User: The target is ribosomal RNA large subunit methyltransferase H from Bdellovibrionales, possibly just one domain of it: MKNTFLCTQHNEAWALQAQQHYEQKINYFINFNIHSTKTKSLSREQKALKKEEDSKSLLKKIKPNSTVILFDERGKLCSSSLEFSKELISVWEGSPSQVYFIVGGAYGVNEKIKALSNKSLSLSRQSFNHHLAQIMALEQIYRSLSIWKNRPYHNS
The starting minibinder is: MKEEIKEIIKELKELKKEDKDPDDEEIYDEFIKLLKENEDDKDLMEAVLSIARFFIENQREKMRKRR

Here is the predicted structure of the unmutated complex.
């Protein structure tokens, strides 16, 4: 079972380091990689175009017959990390060959990605900037694996 | 948890004053806002605290290298 986190590229150093940190932690439990797609920098006046360009780049990376989980503000709002983890665990227990976790860019994803998604989940009622949304999604994936695998969590 | 939130907010404010990188200013404010406005959502707060601790450690190392 292969898991791929698809997101749009960013250049914030702390966020890149955070991605690497979570990728290593998640790979302790499952086969997991992060793939950031390059996107064009567009002005705020071009929100609809940016959304479409981001979505086209993400769509190119999705293999047919894959399980797709979308992190979207308008998805199912989970009231707890436990509820969130149950949604992910139900996917992993099905033993799909490929799972994609998608976080869109600053303006979200288009209707093609929404329609392709097997699950659409919300990370919280709070709106995040898109870079922090990526790291929040990774944190929640890691917490779900810790719950699922029942691994000791050691604080340092 | 409320004491940890207060301590993390204090650390973020102190680091924001020391960090002259203009690219970092917005993220300090975003962490502080999330921690202040969501105290009743325990799972969100735990996730934000975990990420904020990582961010703080990263920024402290950045500041040490400047000295």
């Amino acid at each position: 079972m292969k898991n791929t986190f698809l997101c749009t590229q960013h250049n914030e150093a702390w966020a890149l380091q955070a991605q690497q940190h979570y990728e290593q932690k998640i790979n302790y439990f499952i086969n997991f990689n992060i793939h950031s797609t390059k996107t064009k920098s567009l002005s705020r006046e071009q929100k609809a175009l940016k959304k479409e360009e981001d979505s086209k780049s993400l769509l190119k990376k999705i293999k047919p017959n894959s399980t797709v989980i979308l992190f979207d503000e308008r998805g199912k709002l989970c009231s707890s990390s436990l509820e969130f983890s149950k949604e992910l665990i139900s996917v992993w227990e099905g033993s799909p060959s490929q799972v994609y976790f998608i976080v869109g860019g600053a303006y979200g994803v288009n209707e093609k990605i929404k329609a392709l998604s097997n699950k659409s989940l919300s990370l919280s009622r709070q709106s995040f900037n898109h870079h922090l949304a990526q790291i929040m999604a990774l944190e929640q994936i890691y917490r779900s694996l810790s719950i699922w695998k029942n691994r000791p969590y050691h604080n340092s | 948890m409320k004491e940890e939130i207060k301590e993390i907010i204090k650390e973020l404010k102190e680091l924001k004053k020391e960090d002259k990188d203009p690219d970092d200013e917005e993220i300090y404010d975003e962490f502080i806002k999330l921690l202040k406005e969501n105290e009743d959502d325990k799972d969100l707060m735990e996730a934000v605290l975990s990420i904020a601790r990582f961010f703080i450690e990263n920024q402290r190392e950045k500041m040490r290298k400047r000295r």
Where do they meet?

Reply: The binder's second and third helices lie against a largely hydrophobic patch that includes the target's Trp14, Ala18, Phe128, Leu132, Ile135 and Met136. Around it are polar target residues such as Ser81, Gln126, Asn129, Glu139 and Arg143. All structures and effects described here are model predictions, untested by experiment.

User: With the starting design as the template, what do D24H, K36E and N58I do?

Reply: They are predicted to improve binding, and this variant becomes the template. Binder Asn58 rests on the target's Trp14, while Ile58 also reaches Gln17, and a nonpolar side chain plausibly suits that indole ring better. The new His24 grazes the target's Glu12 and Trp14, and position 36 makes no lasting contact either way. The mutations arrive together, so none can take sole credit.

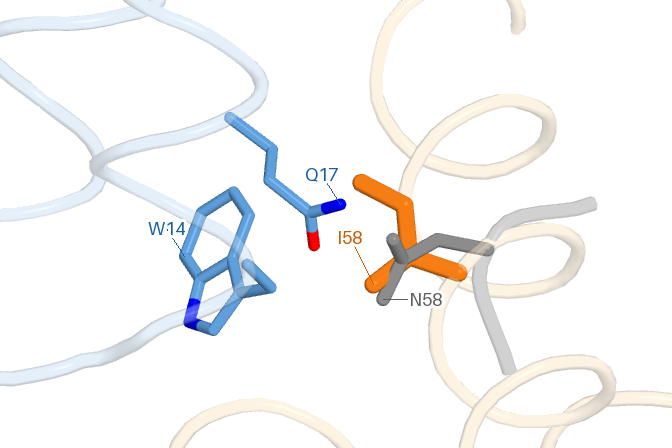
N58I beside the target's Trp14 and Gln17, with the old side chain gray, the new one orange and target residues blue. In every panel, a dashed line is a polar contact in that particular model; the text goes by what most predictions agree on, which may be fewer bonds.

User: What about F31L with K62I?

Reply: This pair is predicted to impair binding, so the template stays. Leu31 meets the target's Leu132 just as phenylalanine does, and Ile62 only brushes its Ala13. Binder Glu30 loses a hydrogen bond to target Asn129 and its contact with Leu132, but the mutated positions offer no clear explanation.

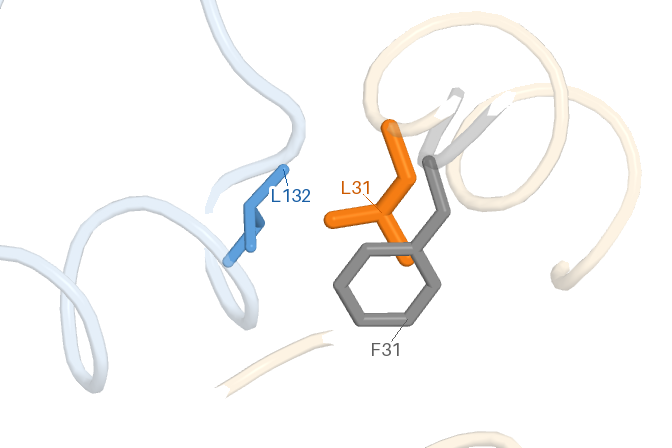
F31L next to the target's Leu132.

User: And F31H, E46D and A47E?

Reply: The prediction is that they impair binding severely, and they are dropped. No reliable bound arrangement emerges. In the template, binder Phe31 and Ala47 lie against the target's Leu132 and Met136, while Glu46 forms a salt bridge with its Arg143. Putting polar or charged groups against those hydrophobic residues may be costly.

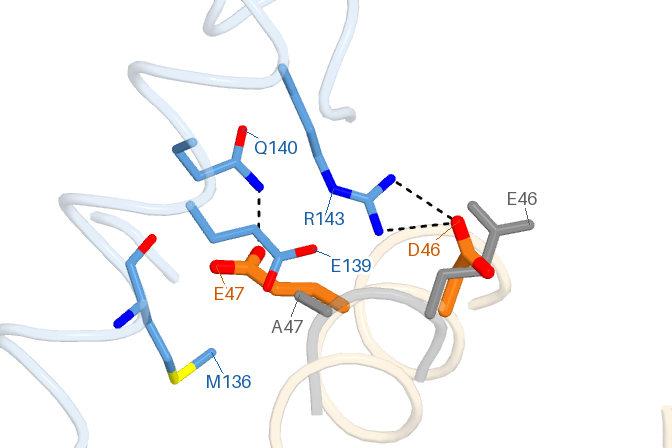
A47E and E46D with the target's Met136, Glu139, Gln140 and Arg143.

User: How does a variant with E30A and D43N fare?

Reply: It is predicted to impair binding and is set aside. Binder Glu30 hydrogen-bonds to the side chain and backbone of target Asn129, whereas alanine can do neither and hardly reaches Leu132. Asn43 stays against target Ser81 but lacks the aspartate's hydrogen bond to its backbone. Either loss could matter.

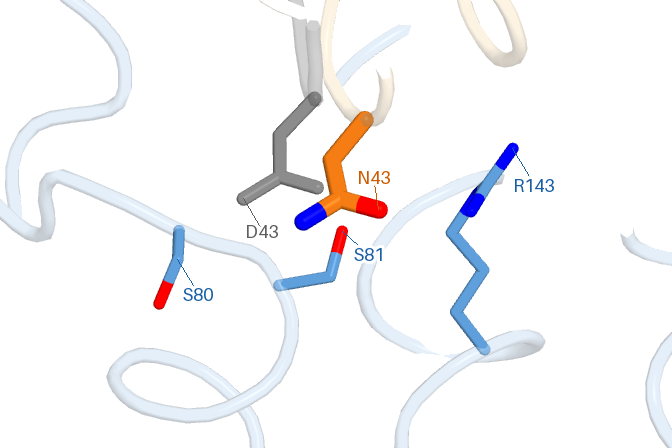
D43N near the target's Ser80, Ser81 and Arg143.

User: What happens with A47M, F55V and Q59R?

Reply: Predicted binding is essentially unchanged, and so is the template. Met47 extends the binder's contact from target Met136 to Glu139 and Arg143, with no net benefit. Val55 still lies on the target's Trp14, suggesting that an aromatic ring is optional here. Arg59 gives up the glutamine's faint contact with that tryptophan.

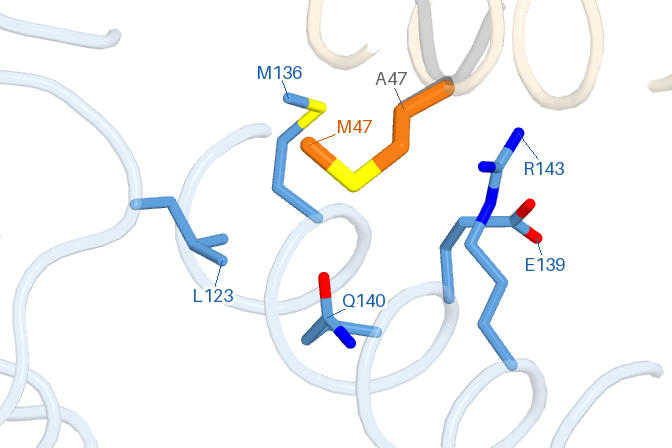
A47M among the target's Met136, Glu139, Gln140 and Arg143.

User: What is the effect of L34A and F54M?

Reply: Together they are expected to impair binding, so neither is kept. Binder Leu34 sits against the target's Gln126 and Phe128, which alanine scarcely reaches, probably leaving a gap. Met54 retains target Ala18 and His21 but trades Gln17 for Tyr22. Its share of the loss is unclear.

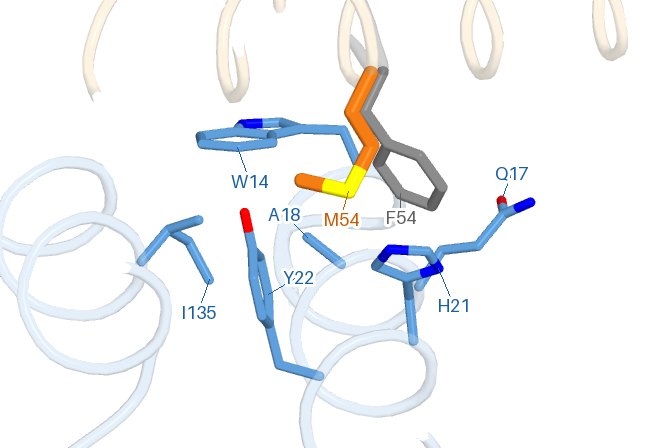
F54M facing the target's Gln17, Ala18, His21 and Tyr22.

User: How about E26N, A47W and S50R?

Reply: These are predicted to impair binding sharply, and the template stands. Binder Arg50 gains a salt bridge to target Glu139 but also comes close to the positively charged Arg143. Trp47 contacts target Met136 and Glu139, and its rigid bulk may fit poorly where flexible methionine is tolerated. Asn26 loses a marginal contact with target Asn129. A new salt bridge evidently does not guarantee a better prediction.

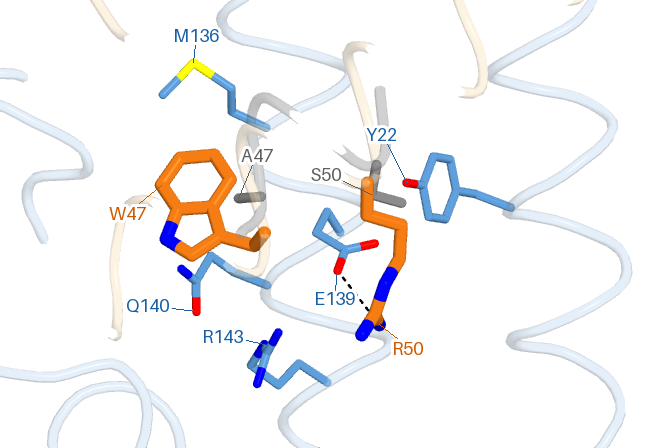
A47W and S50R with the target's Met136, Glu139 and Arg143.

User: What do I27L and L34F do?

Reply: The model expects them to impair binding greatly, so both are discarded. Leu27 keeps the isoleucine's contacts with target Trp14 and Leu132. Phe34 holds on to target Phe128 but loses Gln126, and binder Asn38 also loses its hydrogen bond to Gln126. The ring may be too bulky for this spot, though I27L could contribute too.

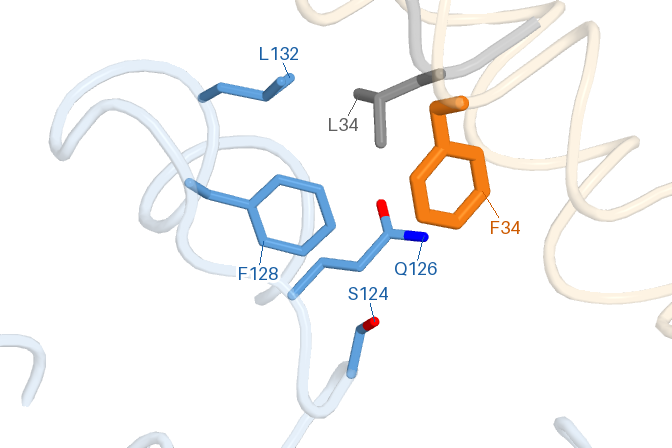
L34F beside the target's Ser124, Gln126, Phe128 and Leu132.

User: And F31M together with F55L?

Reply: They make no real difference to predicted binding and are not adopted. Met31 no longer holds steadily against target Leu132, while Leu55 preserves the contact with Trp14. Binder Ser50 picks up a hydrogen bond to target Glu139. Neither phenylalanine appears indispensable.

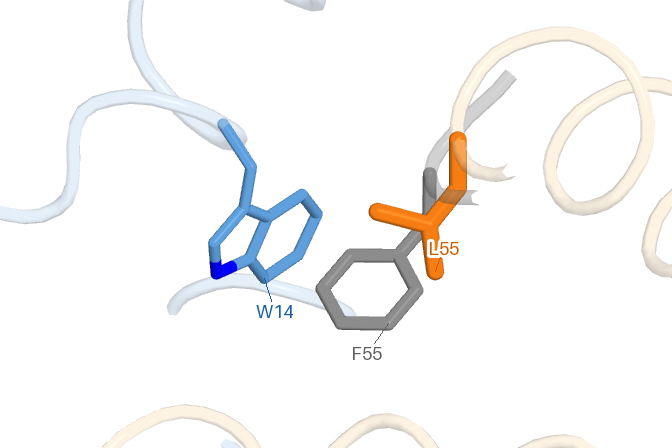
F55L against the target's Trp14.

User: What comes of E26Q and E30K?

Reply: Binding is predicted to stay about level, so the template remains. Binder Lys30 gives up the glutamate's contacts with target Asn129 and Leu132 but hydrogen-bonds to the backbone of Ser127, which may compensate. Gln26 loses a slight contact with Asn129. Position 30 does not seem to need a negative charge.

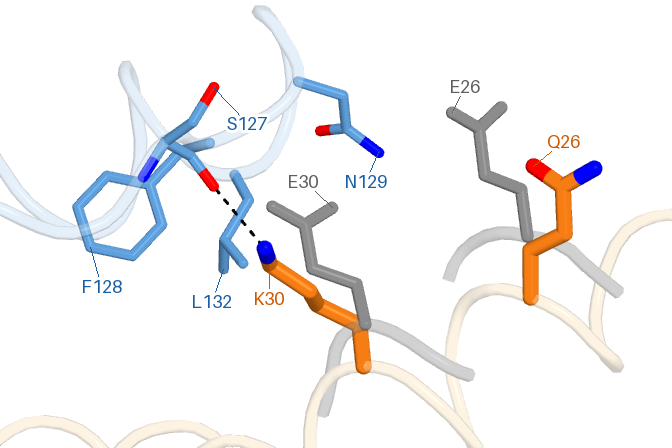
E30K and E26Q near the target's Ser127, Phe128, Asn129 and Leu132.

User: What about F31L paired with F54L?

Reply: This combination is predicted to improve binding and becomes the template. Leu31 maintains the contact with target Leu132. Leu54 nestles against the target's Ala18, His21 and Tyr22, letting go of Gln17. Binder Ile58 now reaches target Ala18, and Glu26 hydrogen-bonds to Asn129. A compact leucine at 54 may let the helices settle better. F31L also appears in a variant that fares worse, which points toward F54L without isolating it.

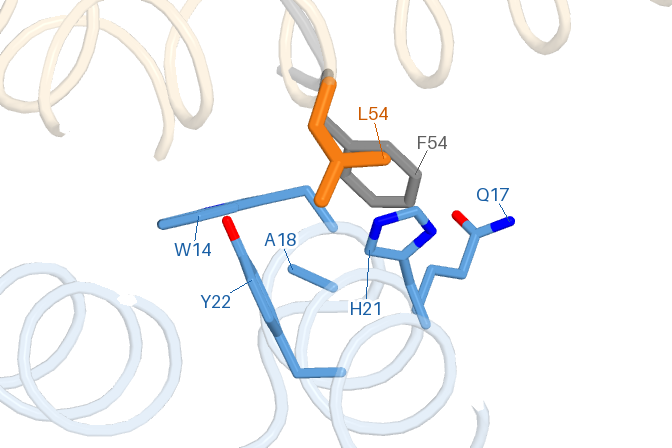
F54L with the target's Gln17, Ala18, His21 and Tyr22.

User: How do L34M and F55L compare with that template?

Reply: They leave predicted binding much as it is and are not carried forward. Met34 keeps target Phe128 while losing Gln126, and Leu55 again lies on Trp14. Binder His24 gains a hydrogen bond to target Glu12. Methionine's flexibility may let it fit at 34 more easily than an aromatic ring.

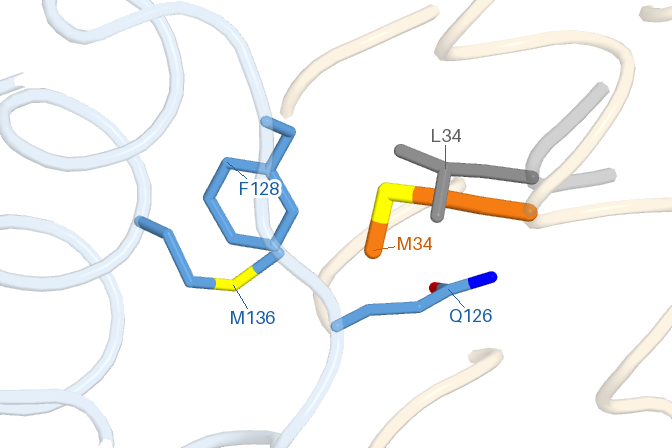
L34M near the target's Gln126, Phe128 and Met136.

User: What happens with D43A, L54M and Q59K?

Reply: They are predicted to impair binding markedly, and the template is retained. Binder Ala43 touches target Ser80 but loses the aspartate's hydrogen bond to the Ser81 backbone and its salt bridge to Arg143. Met54 has the same neighbors as leucine, and Lys59 loses a weak contact with target Trp14. Losing the aspartate is the most visible explanation, although methionine at 54 also features in an earlier setback.

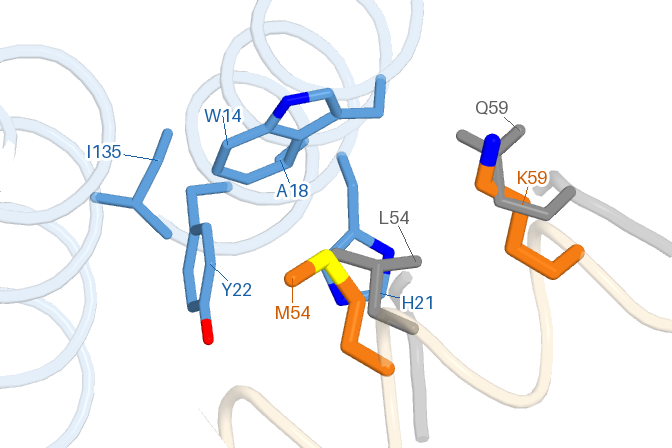
L54M and Q59K with the target's Trp14, Ala18, His21 and Tyr22.

User: And I27T with E46D?

Reply: No appreciable change in binding is predicted, so the template holds. Thr27 stays against target Trp14 and adds a hydrogen bond to it. The shorter Asp46 loses the salt bridge and only skims target Arg143. Either that bridge matters little or the changes offset each other.

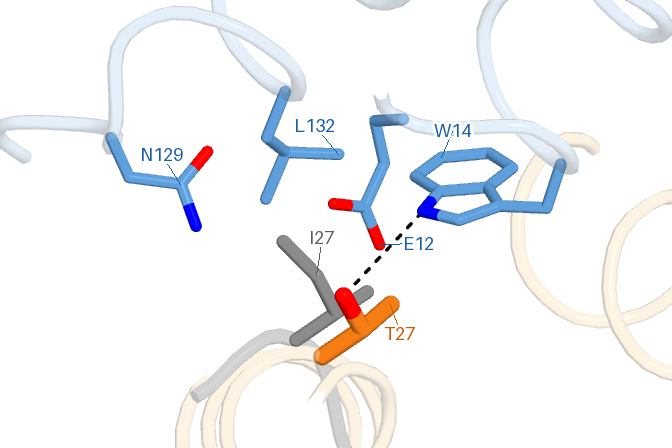
I27T beside the target's Glu12, Trp14, Asn129 and Leu132.

User: What is the result of E30Q and Q59I?

Reply: The pair is predicted to improve binding, giving a new template. Binder Gln30 keeps the hydrogen bond to the backbone of target Asn129 and still lies against Phe128 and Leu132. Ile59, like the glutamine it replaces, only grazes target Trp14. The contacts change too little to explain the gain, though a neutral amide may be easier than a carboxylate to bury beside hydrophobic residues.

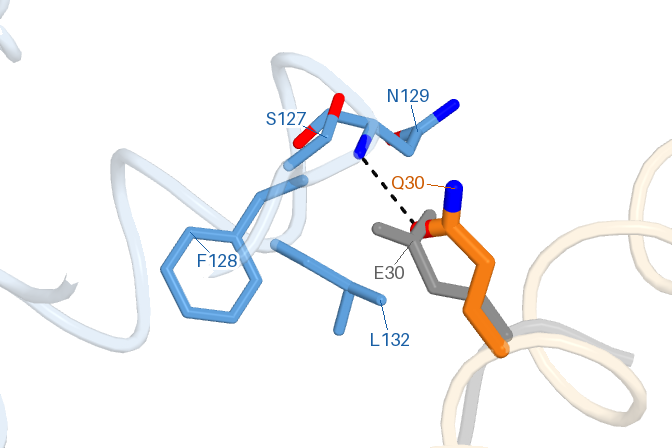
E30Q with the target's Ser127, Phe128, Asn129 and Leu132.

User: What do I27Y, L54D and I58L do?

Reply: They are expected to impair binding substantially and are rejected. Binder Asp54 loses target Ala18 and Tyr22 and has only a tenuous contact with His21. Leu58 keeps target Gln17 but loses Trp14 and Ala18. Tyr27 stays on Trp14 and hydrogen-bonds to target His131, at the expense of Asn129 and Leu132. The lost hydrophobic packing probably outweighs the new bond.

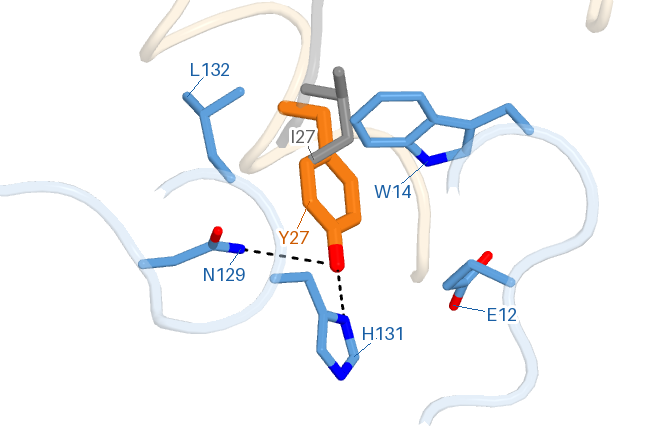
I27Y among the target's Trp14, Asn129, His131 and Leu132.

User: How about I51V and K62I?

Reply: Predicted binding is about the same, and the template is kept. Binder Val51 preserves the contacts with target Ile135, Met136 and Glu139 despite being smaller. Ile62 adds contacts with target Ala13 and Trp14, while binder Ile27 and Gln30 lose Leu132, so gains and losses may cancel.

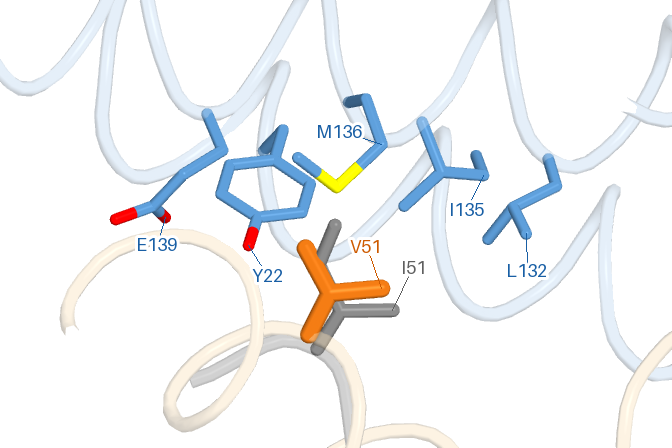
I51V facing the target's Ile135, Met136 and Glu139.

User: Which design is best overall?

Reply: It is the template carrying D24H, E30Q, F31L, K36E, F54L, N58I and Q59I. It is predicted to bind far better than the starting design, with a confidently modelled interface. Its sequence is: MKEEIKEIIKELKELKKEDKDPDHEEIYDQLIKLLEENEDDKDLMEAVLSIARLFIEIIREKMRKRR

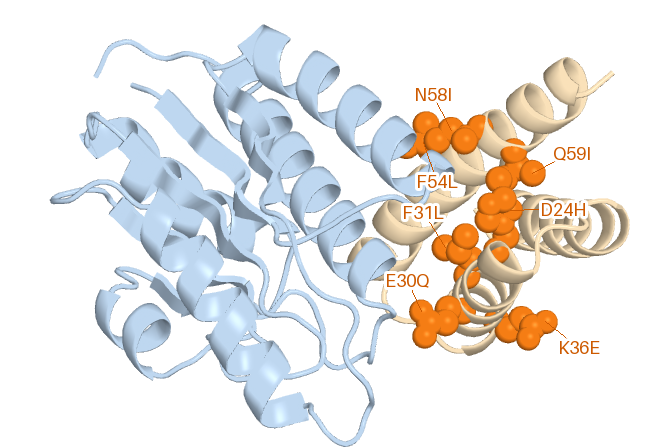
The whole final complex, with the target pale blue, the binder pale orange and side chains that differ from the start as orange spheres.

User: So what does this target want from a binder?

Reply: The predictions favor medium-sized hydrophobic side chains with polar contacts around them, though every inference rests on combined mutations. On the binder's third helix, that means leucine at 54 against target Ala18, His21 and Tyr22, and isoleucine at 58 against Trp14, Gln17 and Ala18. Isoleucine or valine at 51 covers target Ile135 and Met136, and phenylalanine, leucine or valine at 55 serves for Trp14. On the second helix, isoleucine or threonine at 27 meets target Trp14, and leucine or methionine at 34 meets Phe128.

At the edges, the predictions favor binder Gln30 bonding to the target's Asn129 backbone and Asp43 bonding to its Ser81 backbone. Binder Asn38 also bonds to target Gln126, while the salt bridge from Glu46 to target Arg143 looks less essential.

The changes to avoid, judging from variants with poorer predicted binding, are acidic residues at binder positions 47 and 54, bulky rings at 27, 34 and 47, arginine at 50, alanine at 30 or 34, and replacing Asp43.